Nanobody substitutions against a DUF2969 protein

A valine on one strand of the DUF2969 domain-containing protein from Carnobacteriaceae offers a binder both a backbone to pair with and a hydrophobic side chain to cover. The nanobody considered here uses both, and extends from that strand onto a helix lined with isoleucines. All the structures and binding effects that follow are computed predictions, with no measurement behind them.

The target sequence: MSKRNKKSEVMIKETNRNSEDFTELELFVGNEKIGTIQQEKEQAITTINKNGNQAKAKNIDEAINNLIMDYNLHYM

The starting nanobody: QLQLVESGGGLVQAGGSMRLSCAASGSIEDYLMGWHRQAPGKQRELVAAIPGGLTFYDDSVKGRFTISRDNTKNTVYLQMNSLKVEDTAVYYCARLSSTDGPWDYWGQGTQVTVSS

This is the structural model for those sequences.
Amino acid sequence: MSKRNKKSEVMIKETNRNSEDFTELELFVGNEKIGTIQQEKEQAITTINKNGNQAKAKNIDEAINNLIMDYNLHYM
Amino acid sequence: QLQLVESGGGLVQAGGSMRLSCAASGSIEDYLMGWHRQAPGKQRELVAAIPGGLTFYDDSVKGRFTISRDNTKNTVYLQMNSLKVEDTAVYYCARLSSTDGPWDYWGQGTQVTVSS
């Protein structure tokens, strides 16, 4: 059907840095890492985009949306 | 295409418990699965998410709700304890899998009504 609106599959992977007090997840579009999500204990969530820029998010949904929006701006 | 079907909702008294199930027609392994809810007149909000084996919760439900998954049954669960009237909503199961609207597969929803 339409290839203009092709969705790119997003996957999320844990890293081996995960521990009791530290969560780290990587977001991928295909084989390309588009960002990293980190949370230390119950502190605010930190996102790291492809360029290494950090930002805060109040929850995991905001973190994911921010990274995907950043990715879309670079690849639109 | 992937289909998600929620079940387990209904009427419960405040302080009670309820378990929701979300059956997927395909693999959920390696995908972020989540439960969202929408109360009357409010926007849909993420309640709990399970990326891989890790879990995340909205502050309003921490300590009361537990998300889990059984990848062999392609099923996600939401155990809800100590229910409050403000938990009344339609609960939706979703999978994050696309850049266009990251939560891109949704179930039809199951109503949870908590009475005082």

Numbering runs sequentially along each chain and follows no antibody scheme. At the start, CDR3 pairs its backbone with target S8 and V10, while CDR1 lies against target E9, M11 and I12, and CDR2 covers target T23, L25 and I60. Each candidate is made from the best design so far, the parent, and compared with it.

The first candidate combines S97→G and T99→Q in CDR3, and predicted affinity rises. Glycine keeps the serine's main-chain hydrogen bond to target V10. Glutamine still pairs with the backbone of target S8 and rests on V29, but gives up packing against S8 and V10, and now bonds to target N72 through its side chain. Binder P102 also gains contact with target N65, while binder L32 eases away from target I12. This comparison cannot divide the credit between the substitutions, and both are carried forward.

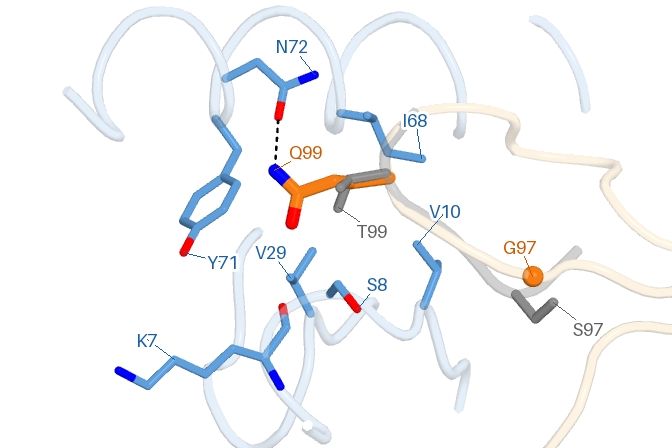
S97→G and T99→Q near target S8, V10, V29 and N72, with old side chains gray, new ones orange and target residues blue. These views use one predicted model apiece and draw its polar contacts as dashes; some don't hold up in repeat predictions, and the text doesn't count them.

With W103→R, at the end of CDR3, predicted affinity falls sharply. The tryptophan donates a hydrogen bond to D61 on the target helix. Arginine might seem a natural partner for an aspartate, but the candidate cannot be placed reliably on the target. The rigid indole may support the base of the loop in a way that a flexible, charged chain cannot.

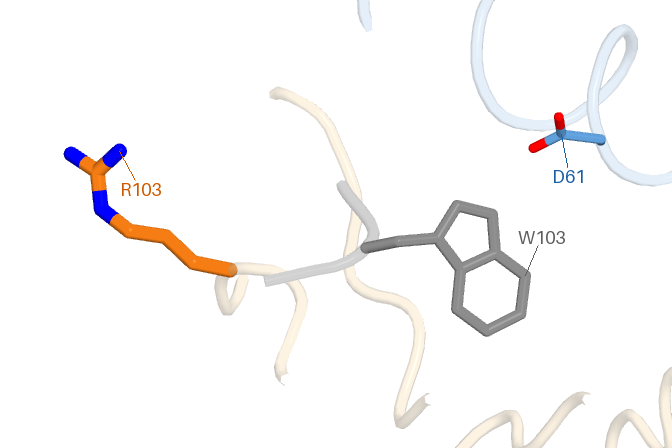
W103→R beside target D61, with the candidate laid onto the parent's pose.

L96→F, also in CDR3, is expected to hurt. Leucine sits between target V10 and I64, bridging strand and helix. Phenylalanine keeps these contacts and reaches target N65 and I68, while binder P102 loses I68 and binder W103 settles against target D61. The ring touches more of the helix, but its rigid bulk may be awkward for the surrounding loop.

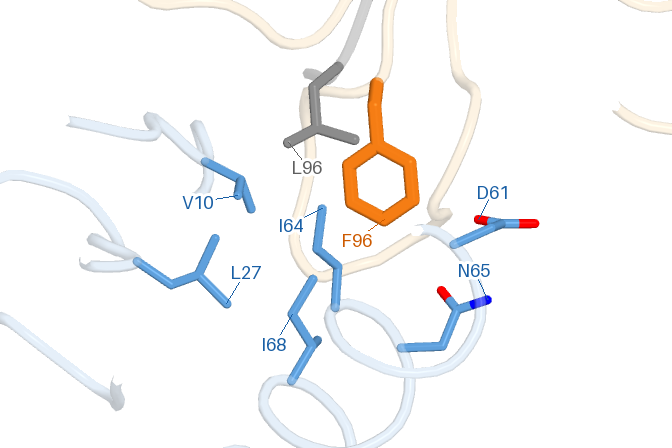
L96→F among target V10, I64, N65 and I68.

The next candidate carries Q99→W in CDR3 and ranks lower. In the parent, this glutamine lies on target V29 and hydrogen bonds to S8 and N72. No trustworthy arrangement emerges for the tryptophan, so poor accommodation of its large ring is only an inference.

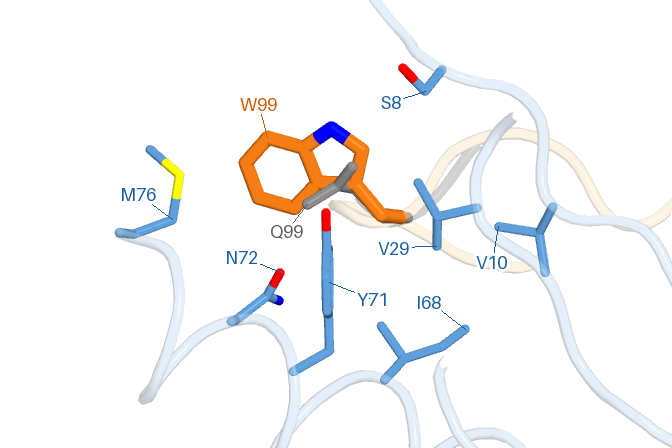
Q99→W with target S8, V29, Y71 and N72.

L96→M leaves predicted binding essentially unchanged. Methionine retains target V10 and I64 and extends to M11, I12 and L27, while binder L32 closes on target I64 and binder W103 on target D61. In exchange, binder Q99 loses its backbone pairing with target S8, and binder P102 leaves target I68. That last loss also accompanies phenylalanine, so it cannot by itself explain the ring's lower rank. A flexible chain may simply fit here more easily. The parent keeps its leucine.

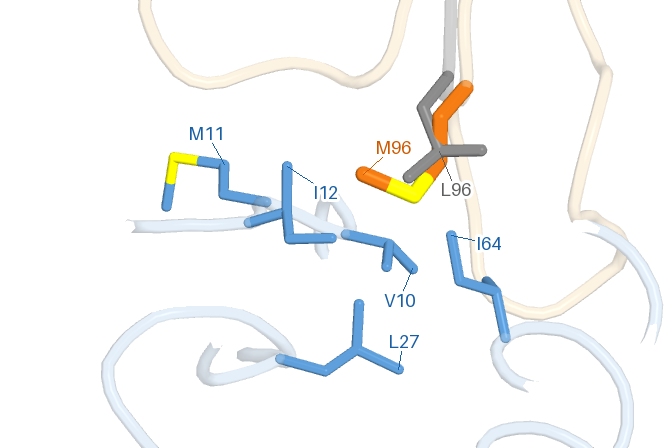
L96→M among target V10, M11, I12, L27 and I64.

When F56→M in CDR2 is combined with R95→K in CDR3, predicted binding is reduced. The parent's phenylalanine covers a largely hydrophobic patch of target T23, L25, I45 and I60, and its arginine forms a salt bridge with target E9. The replacements preserve hydrophobicity and charge but lose the flat ring and the forked guanidinium group. Either loss could matter, and the modelled complex is too uncertain to show what happens to the contacts.

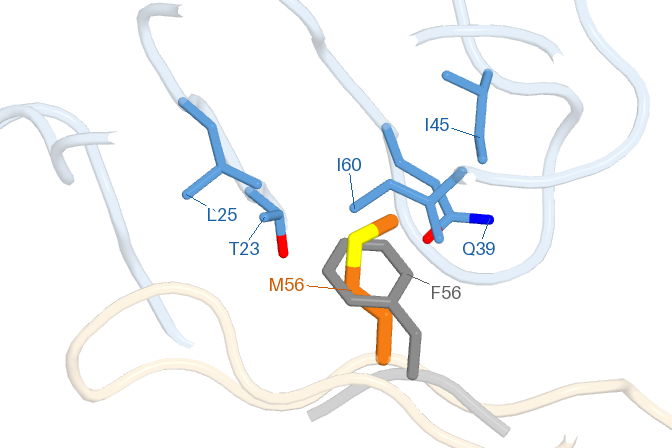
F56→M against target T23, L25, I45 and I60.

Pairing D30→W in CDR1 with S98→Q in CDR3 lowers predicted affinity. Tryptophan preserves the aspartate's backbone pairing with target I12 and adds packing on M11 and K13. Glutamine leans on target K7, whereas serine only grazes S8, E9 and V10, and binder Q99 gains a backbone hydrogen bond to target N72. These apparent gains do not explain the result, and neither substitution can be blamed alone.

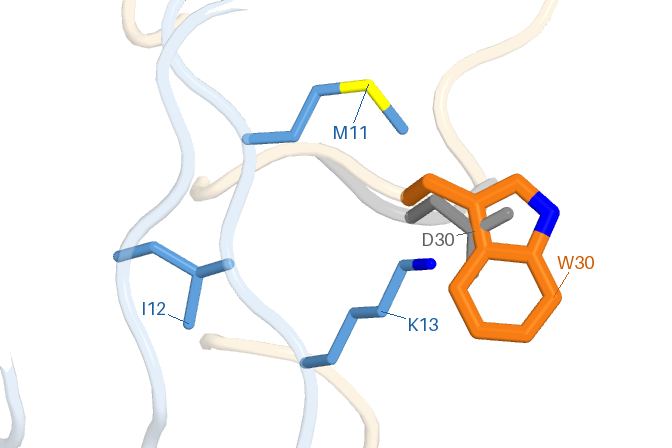
D30→W beside target M11, I12 and K13.

A candidate with the neighbouring CDR3 substitutions G97→M and S98→F ranks lower. The parent has small residues here, with the glycine backbone bonded to target V10 and the serine just brushing the same strand. Two large side chains together could obstruct that close approach, although there is no dependable pose in which to check.

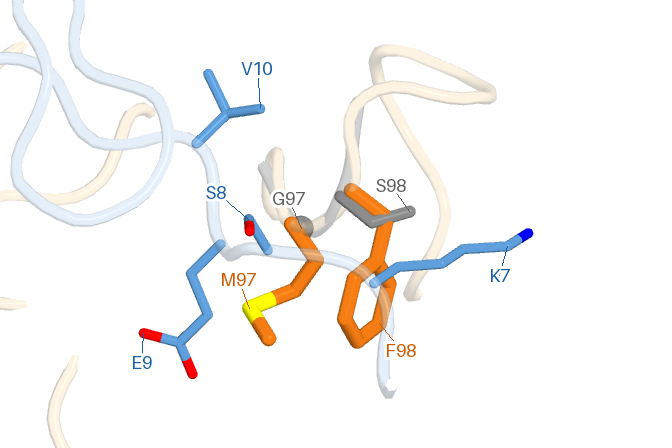
G97→M and S98→F along target K7, S8, E9 and V10.

Q99→Y is expected to hurt binding. Tyrosine can form hydrogen bonds, but its hydroxyl sits at the end of a rigid ring and may be a poor substitute for the amide that meets target N72. As with tryptophan, the binding geometry is unresolved, so the fate of the contacts with target S8 and V29 is unknown.

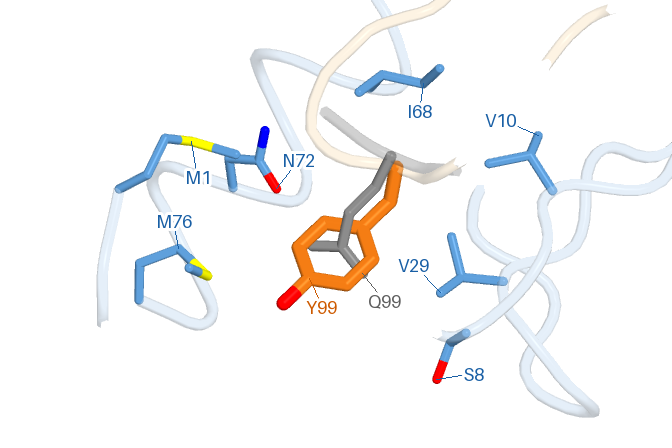
Q99→Y near target S8, V29, I68 and N72.

In CDR1, L32→F makes no appreciable difference to predicted affinity. Leucine only skims target I12 and I64, whereas phenylalanine packs against both and against I60. Binder Q99 also gains a backbone hydrogen bond to target N72. There seems to be room for a larger hydrophobic group, but filling it brings no computed advantage, and leucine stays.

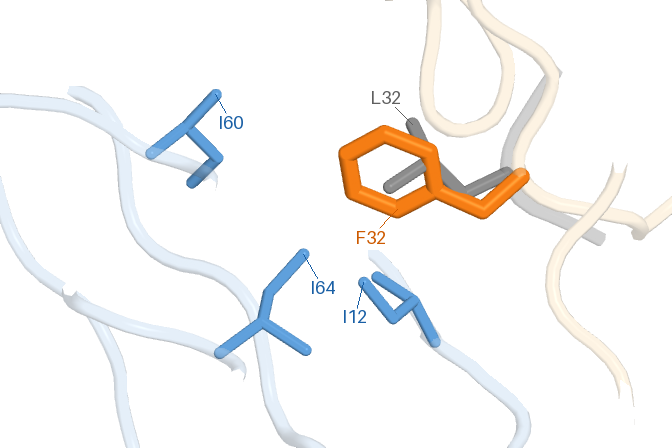
L32→F facing target I12, I60 and I64.

With Q99→F, predicted binding is reduced. Phenylalanine has no polar group to replace the glutamine's side-chain bond to target N72, and its own contacts cannot be assigned with confidence. Tryptophan, tyrosine and phenylalanine all rank below glutamine, which suggests that aromatic bulk is the shared difficulty, whether or not the ring can hydrogen bond.

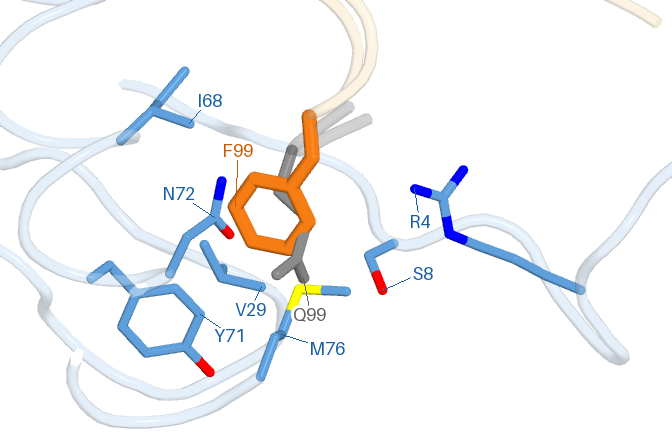
Q99→F with target S8, V29, Y71 and N72.

The S98→L candidate ranks about level with the parent. Where serine makes only glancing contact, leucine packs on target S8, V10, V29, I68 and Y71, and its backbone bonds to N72. Binder L32 also moves against target I12 and I64. However, binder G97 loses its pairing with target V10, and binder Q99 its bonds to target S8 and N72. The loop appears to shift so that leucine takes over much of the glutamine's role, an even trade that is not carried forward.

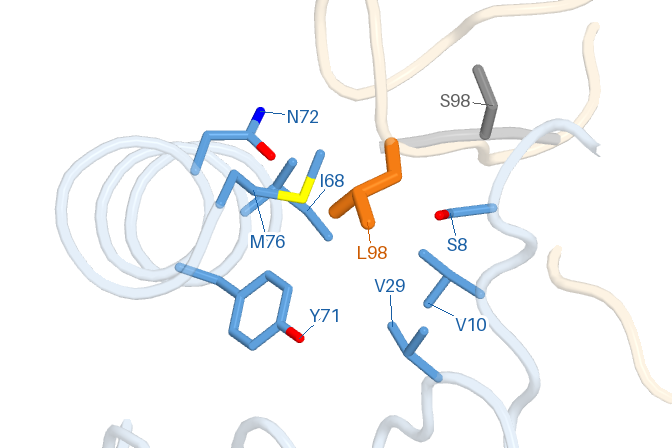
S98→L among target S8, V10, V29, I68, Y71 and N72.

When G97→F is made on its own, predicted affinity falls. In the parent, the glycine's main chain comes close enough to hydrogen bond with that of target V10. The phenylalanine candidate has no reliably modelled position on the target, so its contacts are unknown. A likely reading is that the loop has little room here for a large side chain, which would also fit the lower rank of the candidate containing G97→M.

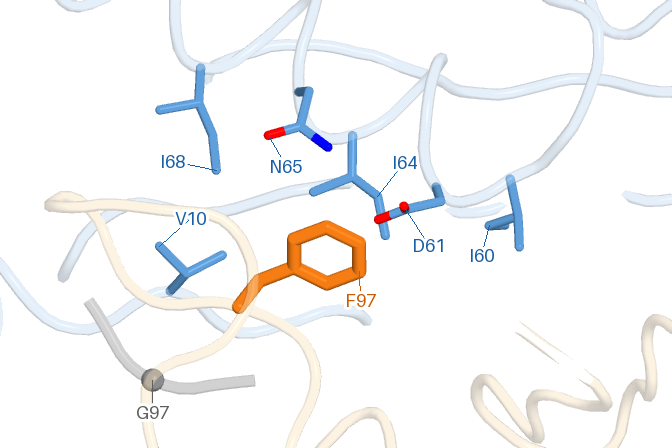
G97→F near target V10, I64, N65 and I68, with the candidate laid onto the parent's pose.

L54→R in CDR2 improves predicted binding. Leucine lies against target E14 and T23, with a backbone hydrogen bond to E14. Arginine keeps all of this, reaches target N18, and hydrogen bonds to T23 and the backbone of S19. It plausibly suits this polar rim because its aliphatic stem can pack as leucine does while its tip finds partners in the target loop. This candidate becomes the parent.

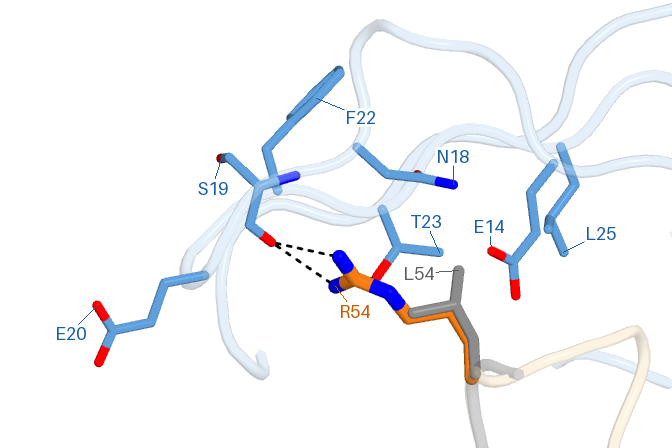
L54→R beside target E14, N18, S19 and T23.

Q99→T restores the starting residue, and predicted binding is essentially unchanged. Threonine keeps the pairing with target S8 and the contact with V29, adds packing on S8 and Y71, and bonds to N72 through its backbone where glutamine uses its side chain. Binder D30 also pairs with the backbone of target I12. Since the two residues serve about equally, the first candidate's gain probably owes more to S97→G, although the parent now also carries R54. Glutamine is retained.

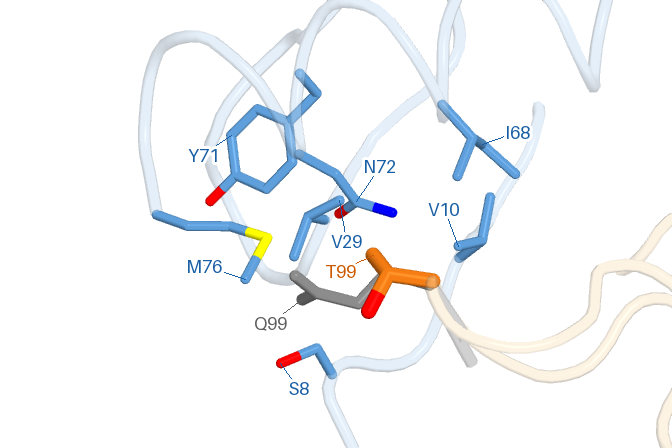
Q99→T among target S8, V29, Y71 and N72.

With P51→A in CDR2, predicted affinity rises markedly. Alanine rests on target I12 and L25 just as proline does, so the contacts at this position do not explain the gain. The differences lie nearby: binder D30 pairs with the backbone of target I12, binder L32 meets target I60, and binder R54 gains a hydrogen bond to target N18 while losing its backbone bond to E14. Removing the proline ring may relax the backbone and let CDR2 and the adjacent CDR1 seat more comfortably. The alanine is carried forward into the new parent.

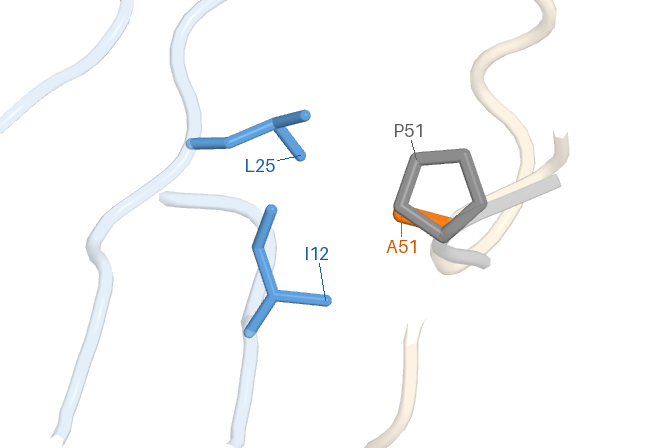
P51→A against target I12 and L25.

Y31→L in CDR1 is expected to hurt substantially. Tyrosine lies across target E9 and M11 and hydrogen bonds to E9, whereas leucine keeps only the contact with M11. Next to it, binder D30 exchanges its packing on target M11 and K13 for a salt bridge with K13, and binder L32 leaves target I60. This stretch of strand seems to favor a broad ring with a polar tip, although the substitution removes both features at once and cannot show which matters more.

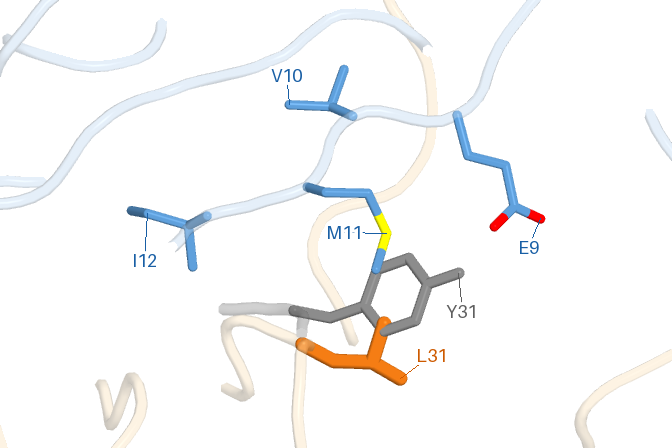
Y31→L along target E9, V10, M11 and I12.

A candidate carrying S98→V in CDR3 ranks lower. Serine is only in light contact with target K7, S8 and V10. Valine packs on target S8, V10 and I68 and makes backbone hydrogen bonds to S8 and N72, while binder L32 gains target I12 and binder W103 gains target I64. Against that, binder D30, L32 and F56 lose their contacts with target K13, I60 and I45, respectively. The branched side chain may draw CDR3 into an arrangement that suits the other loops less well, but the contacts alone do not settle this. Serine stays.

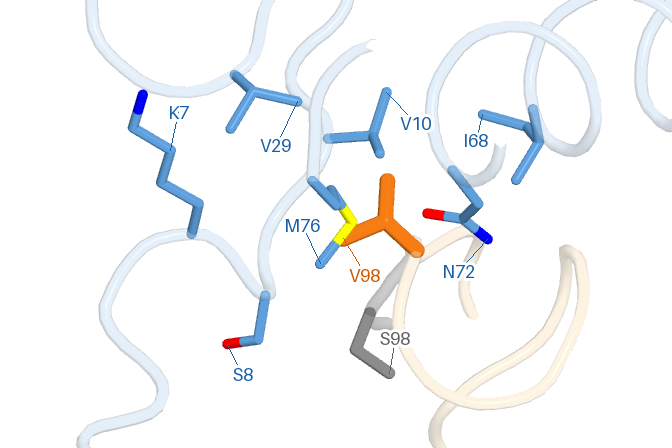
S98→V among target S8, V10, I68 and N72.

The best design overall is the P51→A candidate, which also carries L54→R, S97→G and T99→Q. It ranks far above the starting nanobody, and its interface is modelled with confidence.

Its sequence: QLQLVESGGGLVQAGGSMRLSCAASGSIEDYLMGWHRQAPGKQRELVAAIAGGRTFYDDSVKGRFTISRDNTKNTVYLQMNSLKVEDTAVYYCARLGSQDGPWDYWGQGTQVTVSS

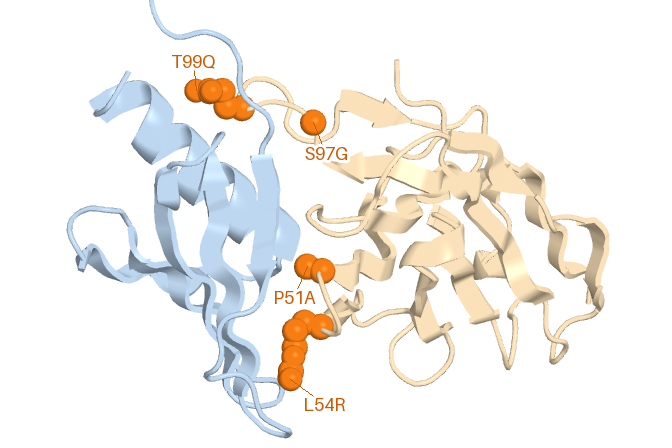
The whole final complex, with the target pale blue, the binder pale orange and the side chains that differ from the start as orange spheres.

The predictions favor a binder that follows the target's strand closely, with the backbones of binder G97 and D30 paired to target V10 and I12. Along that strand they favor tyrosine at binder position 31, covering target M11 and bonding to E9, which also forms a salt bridge with binder R95. On the hydrophobic surface between sheet and helix, leucine or methionine suits binder position 96, leucine or phenylalanine suits position 32, and binder F56 covers target L25, I45 and I60. Alanine is much preferred to proline at binder position 51. Around the polar edge, the favored binder residues are arginine at 54 for target N18 and S19, tryptophan at 103 for target D61, and glutamine or threonine at 99 for target N72.

The same predictions argue most strongly against leucine at binder position 31 and arginine at 103. They also disfavor phenylalanine at 96 or 97 and aromatic rings at 99, and give no reason to enlarge the serine at 98. Binder F56 and R95 are best kept, though they are tested only as a pair. Extra contact alone is a poor guide on this target, since several larger side chains touch more of it without ranking higher.